# Substitutions in a nanobody against an Hpt domain protein

The target was an Hpt domain protein from Comamonadaceae.

Target sequence: MSQTPQPIYLSIERAMEFIGDANGVLSLLKTLQQTLSDDLPRLQELLDKGEVYAANRILHQLKGFTPVFCVDSLVELVVQVEGMSKHAEASELRTAYAQLSPQLEALRQEVLDHLSRHSAA

Starting nanobody, numbered sequentially rather than by an antibody scheme: EVQVVESGGGLVQPGGSLRLSCAASGFNLGGNDTFLAWYRQAPGNQHERVAIIIFRGKAYYRDSVKGRFTISRDNAKNTGYLQMNSLKSEDTAVYYCATGYLRYFFKGPESFYWGQGTQVTVSS

Folding the sequences together gives this model.
């Protein structure tokens, strides 16, 4: 019984509706995987240091791509936290990000799992 | 107030070319959280998307126009384009520019900013 769980946050259906080509979706998911792997630790470090402007730039990029690949609940939370990052103090932003961070880490793992299944095929 | 205005339609013979333009005001077509799309509607048919550009310029096409149509945008002019080559009679339709925020895409077409449409007629 070695099955990958159904994704909670990743939506291949949405990606297919935007892109319309299965190989194109896989190619962009590889880019997304690299981006999340690089940027999520950096985003956490920036917030720990109170670097709100730099954190906003990463959150802004996440706001741009998550509607293509993610369910509405994650998209809405990214938009909310990105909006806060324009005006909130570092401690307030860090608190808000603590609710978003587990979902982004889950998304990163779901992308990896999807890619491992389709690279083996 | 957001306004989207198409231009460049007309009558052309099969095999000909047209370039459609989509000028926007009150909305930034080049945002990383936006889309720009071209739809078309022939009489008696529903709207169909022929091309969409998302992010920073990744373009995707309906199979029937792939290789013949090219979507692009000029962020400095806040203007989108659809270059249509090797036109066929089945490309005859009113062409609409649509734009909006990506997060509202799945809320439905009422959430988009639409132009008024421009007629393209491919006839011998």
């Amino acid at each position: 019984m070695s099955q990958t769980p159904q994704p909670i946050y990743l939506s291949i259906e949405r990606a297919m509706e935007f892109i319309g080509d299965a190989n194109g979706v896989l190619s962009l998911l590889k880019t997304l995987q690299q981006t999340l792997s690089d940027d999520l630790p950096r985003l956490q470090e920036l917030l720990d240091k109170g670097e709100v402007y730099a954190a906003n730039r990463i959150l802004h990029q996440l706001k741009g791509f998550t509607p293509v690949f993610c369910v509405d609940s994650l998209v809405e939370l990214v938009v909310q936290v990105e909006g806060m990052s324009k005006h909130a103090e570092a401690s307030e932003l860090r608190t808000a990000y603590a609710q978003l961070s587990p979902q982004l880490e889950a998304l990163r793992q779901e992308v990896l799992d999807h890619l491992s299944r389709h690279s083996a095929a | 107030e957001v306004q989207v205005v198409e231009s460049g339609g007309g009558l052309v013979q099969p095999g000909g070319s047209l370039r459609l333009s989509c000028a926007a005001s009150g909305f930034n077509l080049g945002g990383n959280d936006t889309f720009l799309a071209w739809y078309r509607q022939a009489p008696g048919n529903q709207h169909e998307r022929v091309a969409i550009i998302i992010f920073r310029g990744k373009a995707y096409y309906r199979d029937s126009v792939k290789g013949r149509f090219t979507i692009s945008r000029d962020n400095a002019k806040n203007t989108g384009y659809l270059q249509m080559n090797s036109l066929k009679s089945e490309d005859t339709a009113v062409y609409y520019c649509a734009t909006g925020y990506l997060r509202y895409f799945f809320k439905g077409p009422e959430s988009f900013y639409w132009g008024q449409g421009t007629q393209v007629t491919v006839s011998s």

Every structure and binding outcome here came from computational prediction, not measurement.

## CDR1 and the nonpolar residues of CDR3

The first step was G31D, at a CDR1 glycine with no steady contact with the target. Engineered into the starting nanobody, it tightened predicted binding. The aspartate made no steady contact either, while binder R49 lost a hydrogen bond to the backbone of target E17 and binder F55 lost touch with target V68. These changes did not explain the gain. The G31D design became the current lead.

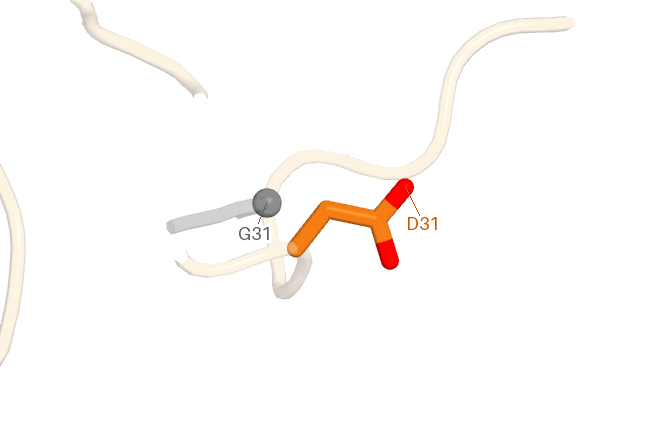
G31D, with no target residue near enough to draw; close-ups show the old side chain in gray, the new one in orange and target residues in blue. Each close-up shows one of several predicted models, with close polar atoms joined by dashes; the text goes by what most predictions agree on, which may be fewer bonds.

Next, F106V replaced a CDR3 phenylalanine that rested against target R14, E17 and F18. The binder showed a loss in predicted affinity relative to the current lead. Valine reached only R14, although binder R49 regained its bond to target E17. The smaller side chain probably could not span the surface the ring had covered, and F106 was retained.

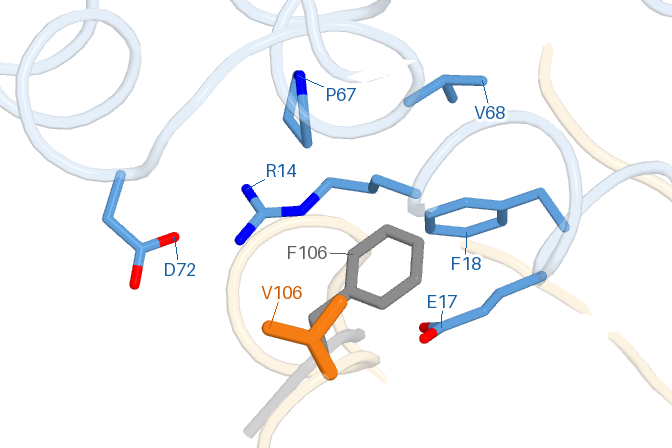
F106V, shown with target R14, E17, F18, P67, V68 and D72.

F105Y added a hydroxyl to the neighboring CDR3 ring, which touched target F18. The resulting sequence was predicted to bind more tightly. Tyrosine kept that contact and gained no new partner, so the cause was unclear; its polar tip may have suited a partly exposed position. F105Y joined G31D in the current lead.

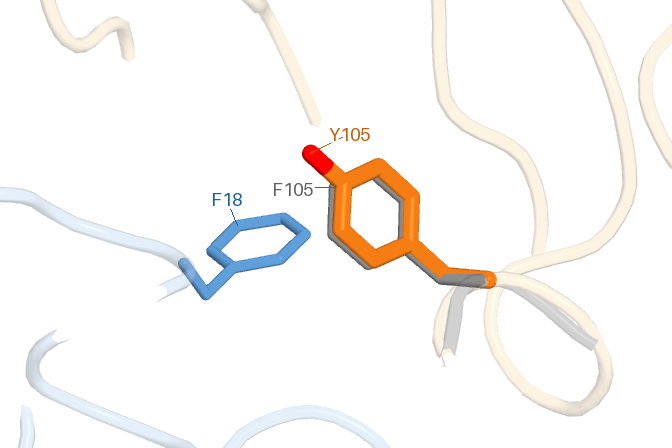
F105Y, shown with target F18.

L102K put a lysine in place of a CDR3 leucine lying against target F18 and P67. Here the computed verdict on binding was strongly unfavorable. The variant could not be placed on the target with confidence, so its contacts were unknown. A plausible reason was the cost of stripping water from a charged group to bring it against a nonpolar patch. L102 stayed.

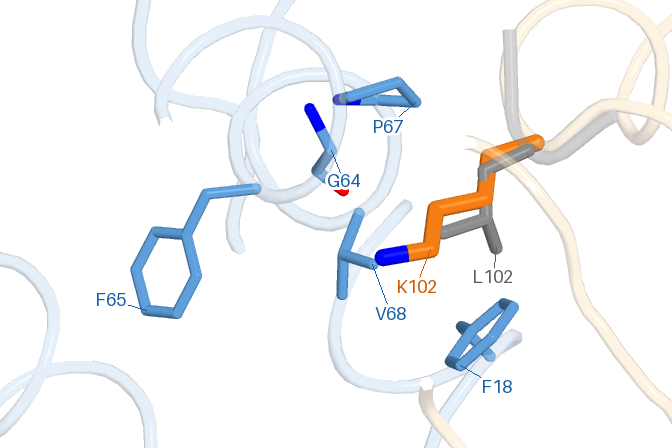
L102K laid onto the earlier design's pose, with target F18, G64, F65, P67 and V68.

F106R returned to the ring that covered target R14, E17 and F18. Relative to the current lead, it made the modelled interaction much weaker. Arginine formed a salt bridge with E17 but also lay against the positively charged R14. Elsewhere, binder R49 gained a hydrogen bond to the backbone of target I19, and binder K66 a salt bridge with target D21. Both valine and arginine had lost F18, suggesting that this contact mattered, with charge repulsion probably adding to arginine's penalty. The substitution was dropped.

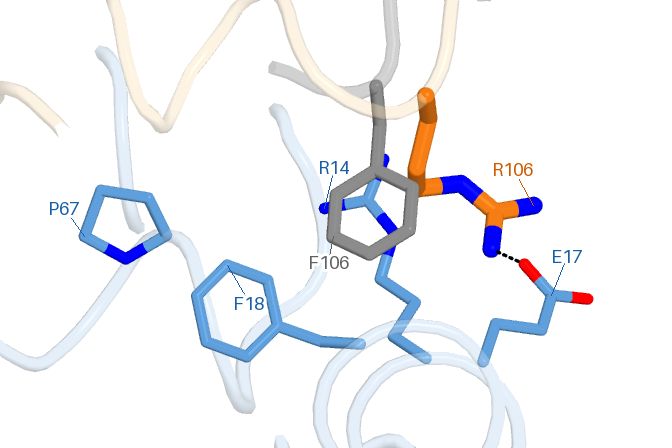
F106R, shown with target R14, E17, F18 and P67.

## Loop positions away from the target

F112L changed a CDR3 residue that had no lasting contact with the target. Introduced into the current lead, it loosened predicted binding. Leucine also had no steady partner, leaving the loss unexplained by contacts. The ring may have supported the loop's shape, and it was kept.

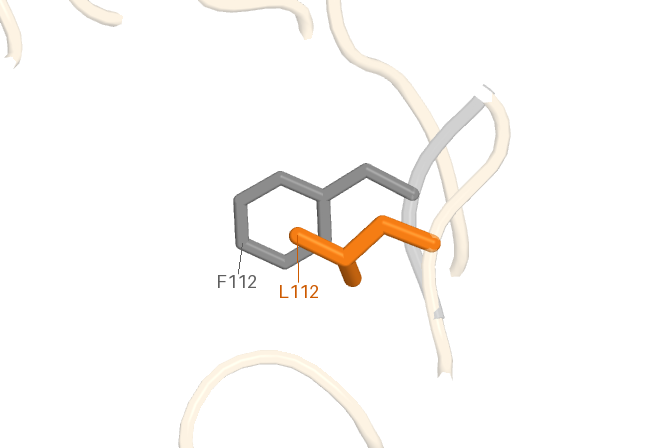
F112L, with no target residue close enough to draw.

T34V swapped a hydroxyl for a methyl at a CDR1 position that likewise lacked steady target contact. Computed affinity fell below that of the current lead. Valine gained no contact, so any effect was probably indirect, perhaps through hydrogen bonding within the nanobody. T34 remained.

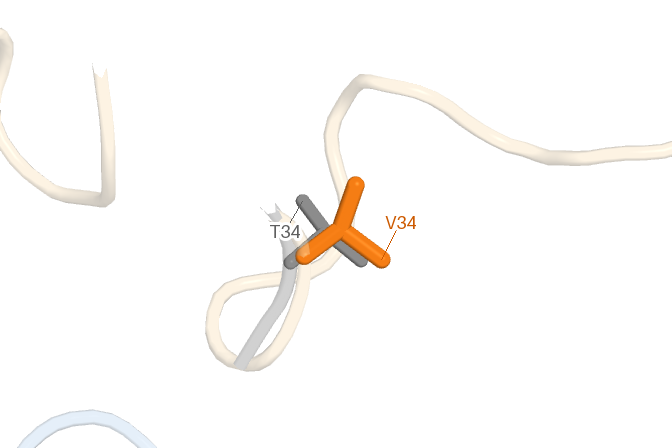
T34V, with no target residue within drawing range.

## CDR1 and CDR2 against the target's helices

N32I replaced a CDR1 asparagine that touched target H60 and hydrogen-bonded to its side chain and backbone. This sequence was predicted to bind about as tightly as the current lead. Isoleucine gave up those bonds but lay against target H60, Q61 and G64, and binder R103 no longer sat near the like charge of target K63. These gains and losses may have roughly cancelled. N32I was not carried forward.

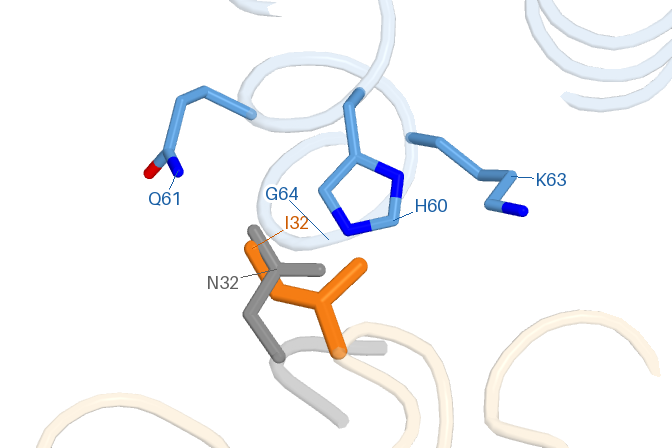
N32I, shown with target H60, Q61, K63 and G64.

In CDR2, K58F replaced a lysine that leaned on target L28. The predicted effect on binding was favorable. Phenylalanine kept L28 and also reached target T31, although binder N32 lost a hydrogen bond to target H60. The broad, uncharged ring probably covered the leucine and the threonine's methyl group better than a flexible lysine could. The current lead became G31D/K58F/F105Y.

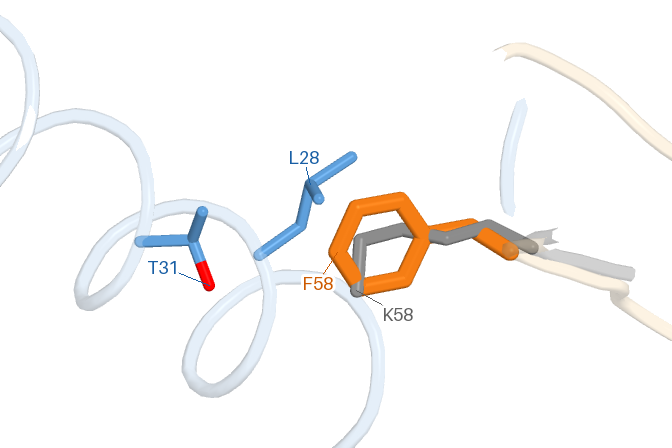
K58F, shown with target L28 and T31.

D33Y changed a CDR1 aspartate that lay against target K63 and formed a salt bridge with it. Compared with the current lead, the modelled interaction became far weaker. Tyrosine still touched K63 but could not pair with its charge, and binder L102 lost contact with target G64. Contact alone seemed a poor replacement for the salt bridge, and D33 was kept.

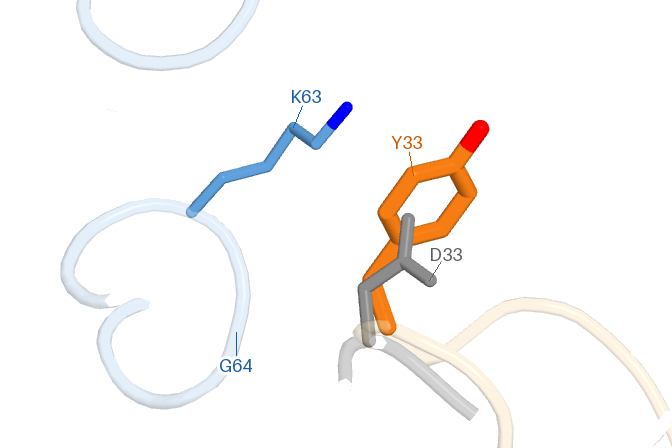
D33Y, shown with target K63 and G64.

Y60F removed the hydroxyl from a CDR2 tyrosine resting on target F18 and I19. Built into the current lead, it roughly preserved predicted binding. Phenylalanine held both contacts and added target L28, suggesting that the hydroxyl was dispensable on this nonpolar surface. With no clear gain, Y60 stayed.

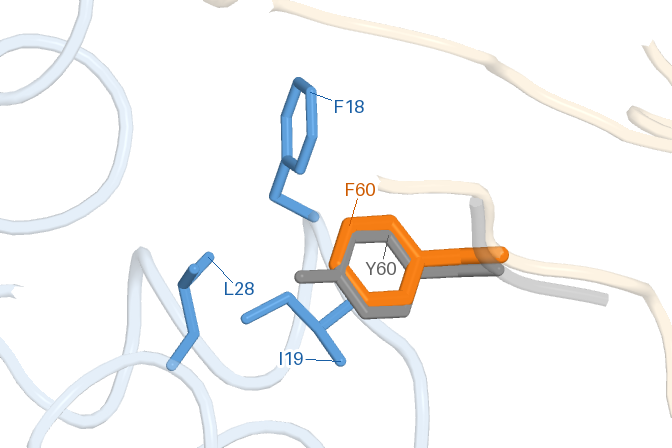
Y60F, shown with target F18, I19 and L28.

## Around target F18, K63 and G64

L102K came up again, now in a lead carrying K58F, where the leucine touched target F18, G64 and P67. The binder showed a loss in predicted affinity, though a less severe one than before. Lysine kept all three contacts and hydrogen-bonded to the G64 backbone. Binder N32 gained contacts with target H60 and binder I54 with target I19, while binder F58 lost target T31. Both attempts suggested that this patch preferred a nonpolar side chain, and leucine was retained.

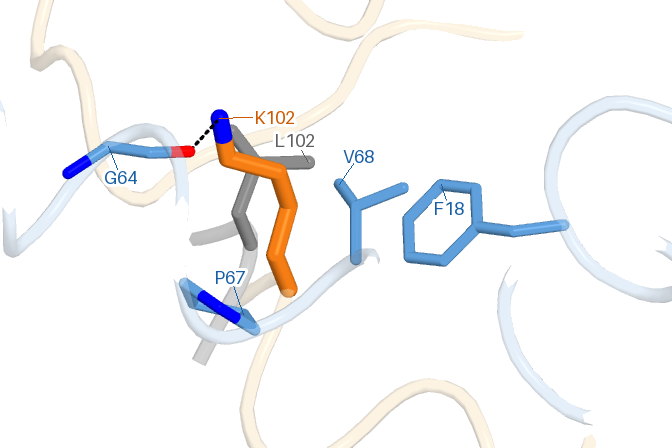
L102K, shown with target F18, G64, P67 and V68.

F55Y added a hydroxyl to a CDR2 ring seated against target G64 and F65. The sequence containing it was predicted to bind more loosely. Tyrosine touched target Q61 and G64 but no longer F65. Among other shifts, binder F58 and L102 lost target T31 and G64, respectively, while binder K107 gained a salt bridge with target D72. The hydroxyl may have pushed the ring off its nonpolar seat. F55 stayed.

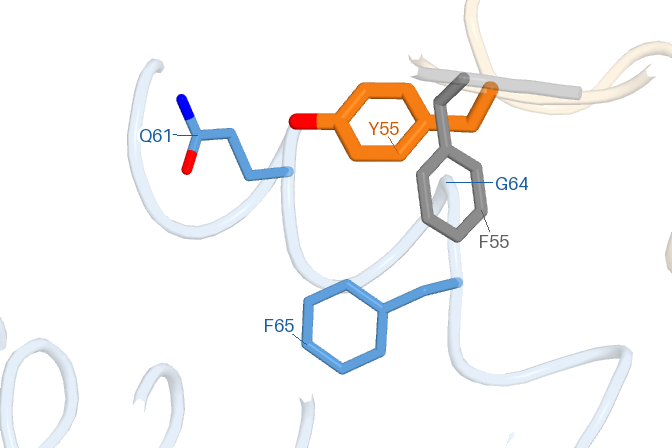
F55Y, shown with target Q61, G64 and F65.

D33R reversed the charge of the aspartate paired with target K63. The computed binding verdict was strongly unfavorable. Arginine put a positive charge beside that lysine, and binder F55 and L102 both lost target G64. New polar contacts elsewhere, including a salt bridge from binder R56 to target D39, did not compensate. Together with D33Y, this pointed to a need for negative charge here, and the current lead was unchanged.

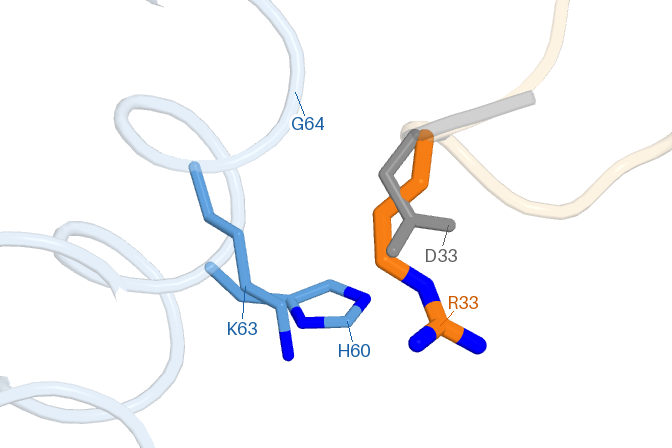
D33R, shown with target H60, K63 and G64.

Y60I put a branched aliphatic side chain in place of the CDR2 ring touching target F18 and I19. Relative to the current lead, it made the predicted interaction much weaker. Isoleucine still touched both residues, but among other changes binder F58 lost target T31 and binder L102 lost target G64. Since phenylalanine had been tolerated, the size or flatness of a ring probably mattered beyond simple hydrophobicity. Y60 was kept.

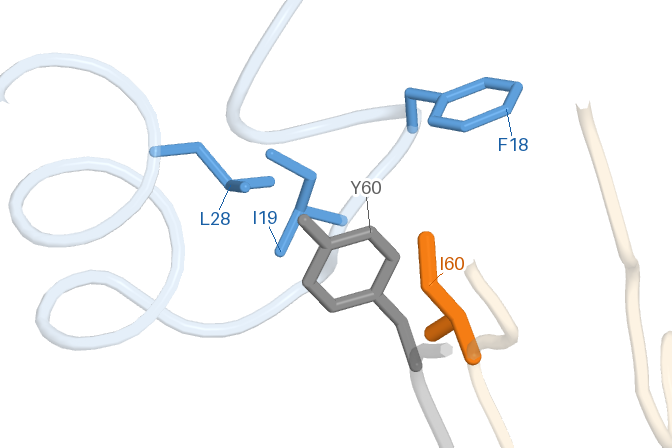
Y60I, shown with target F18, I19 and L28.

## The whole interface

The best design overall was G31D/K58F/F105Y. It was predicted to bind far better than the starting nanobody, and its interface was modelled with confidence.

Final sequence: EVQVVESGGGLVQPGGSLRLSCAASGFNLGDNDTFLAWYRQAPGNQHERVAIIIFRGFAYYRDSVKGRFTISRDNAKNTGYLQMNSLKSEDTAVYYCATGYLRYYFKGPESFYWGQGTQVTVSS

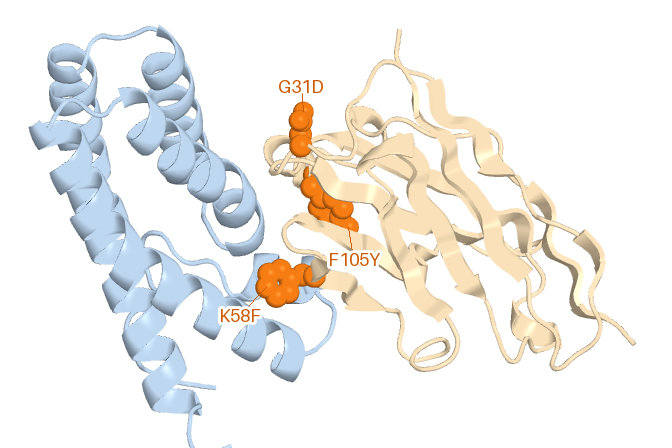
The final complex, with the target in pale blue, the binder in pale orange and the side chains of G31D/K58F/F105Y as orange spheres.

The predictions favored a binder that surrounded target F18 with nonpolar and aromatic side chains, here binder I52, I54, Y60, L102, Y105 and F106. Among the residues tried, they preferred an aromatic ring at binder position 60, leucine at 102, tyrosine at 105 and phenylalanine at 106. Phenylalanine also suited binder position 55, against target G64 and F65, and position 58, against target L28 and T31. The clearest polar preference was for binder D33 opposite target K63, while aspartate at binder position 31 helped for reasons the contacts did not reveal.

The predictions disfavored positive charge at binder positions 33, 102 and 106, loss of the acid at 33, smaller aliphatic replacements for the rings at 60 and 106, and a hydroxyl at 55. They also favored keeping binder T34 and F112, even though neither steadily touched the target.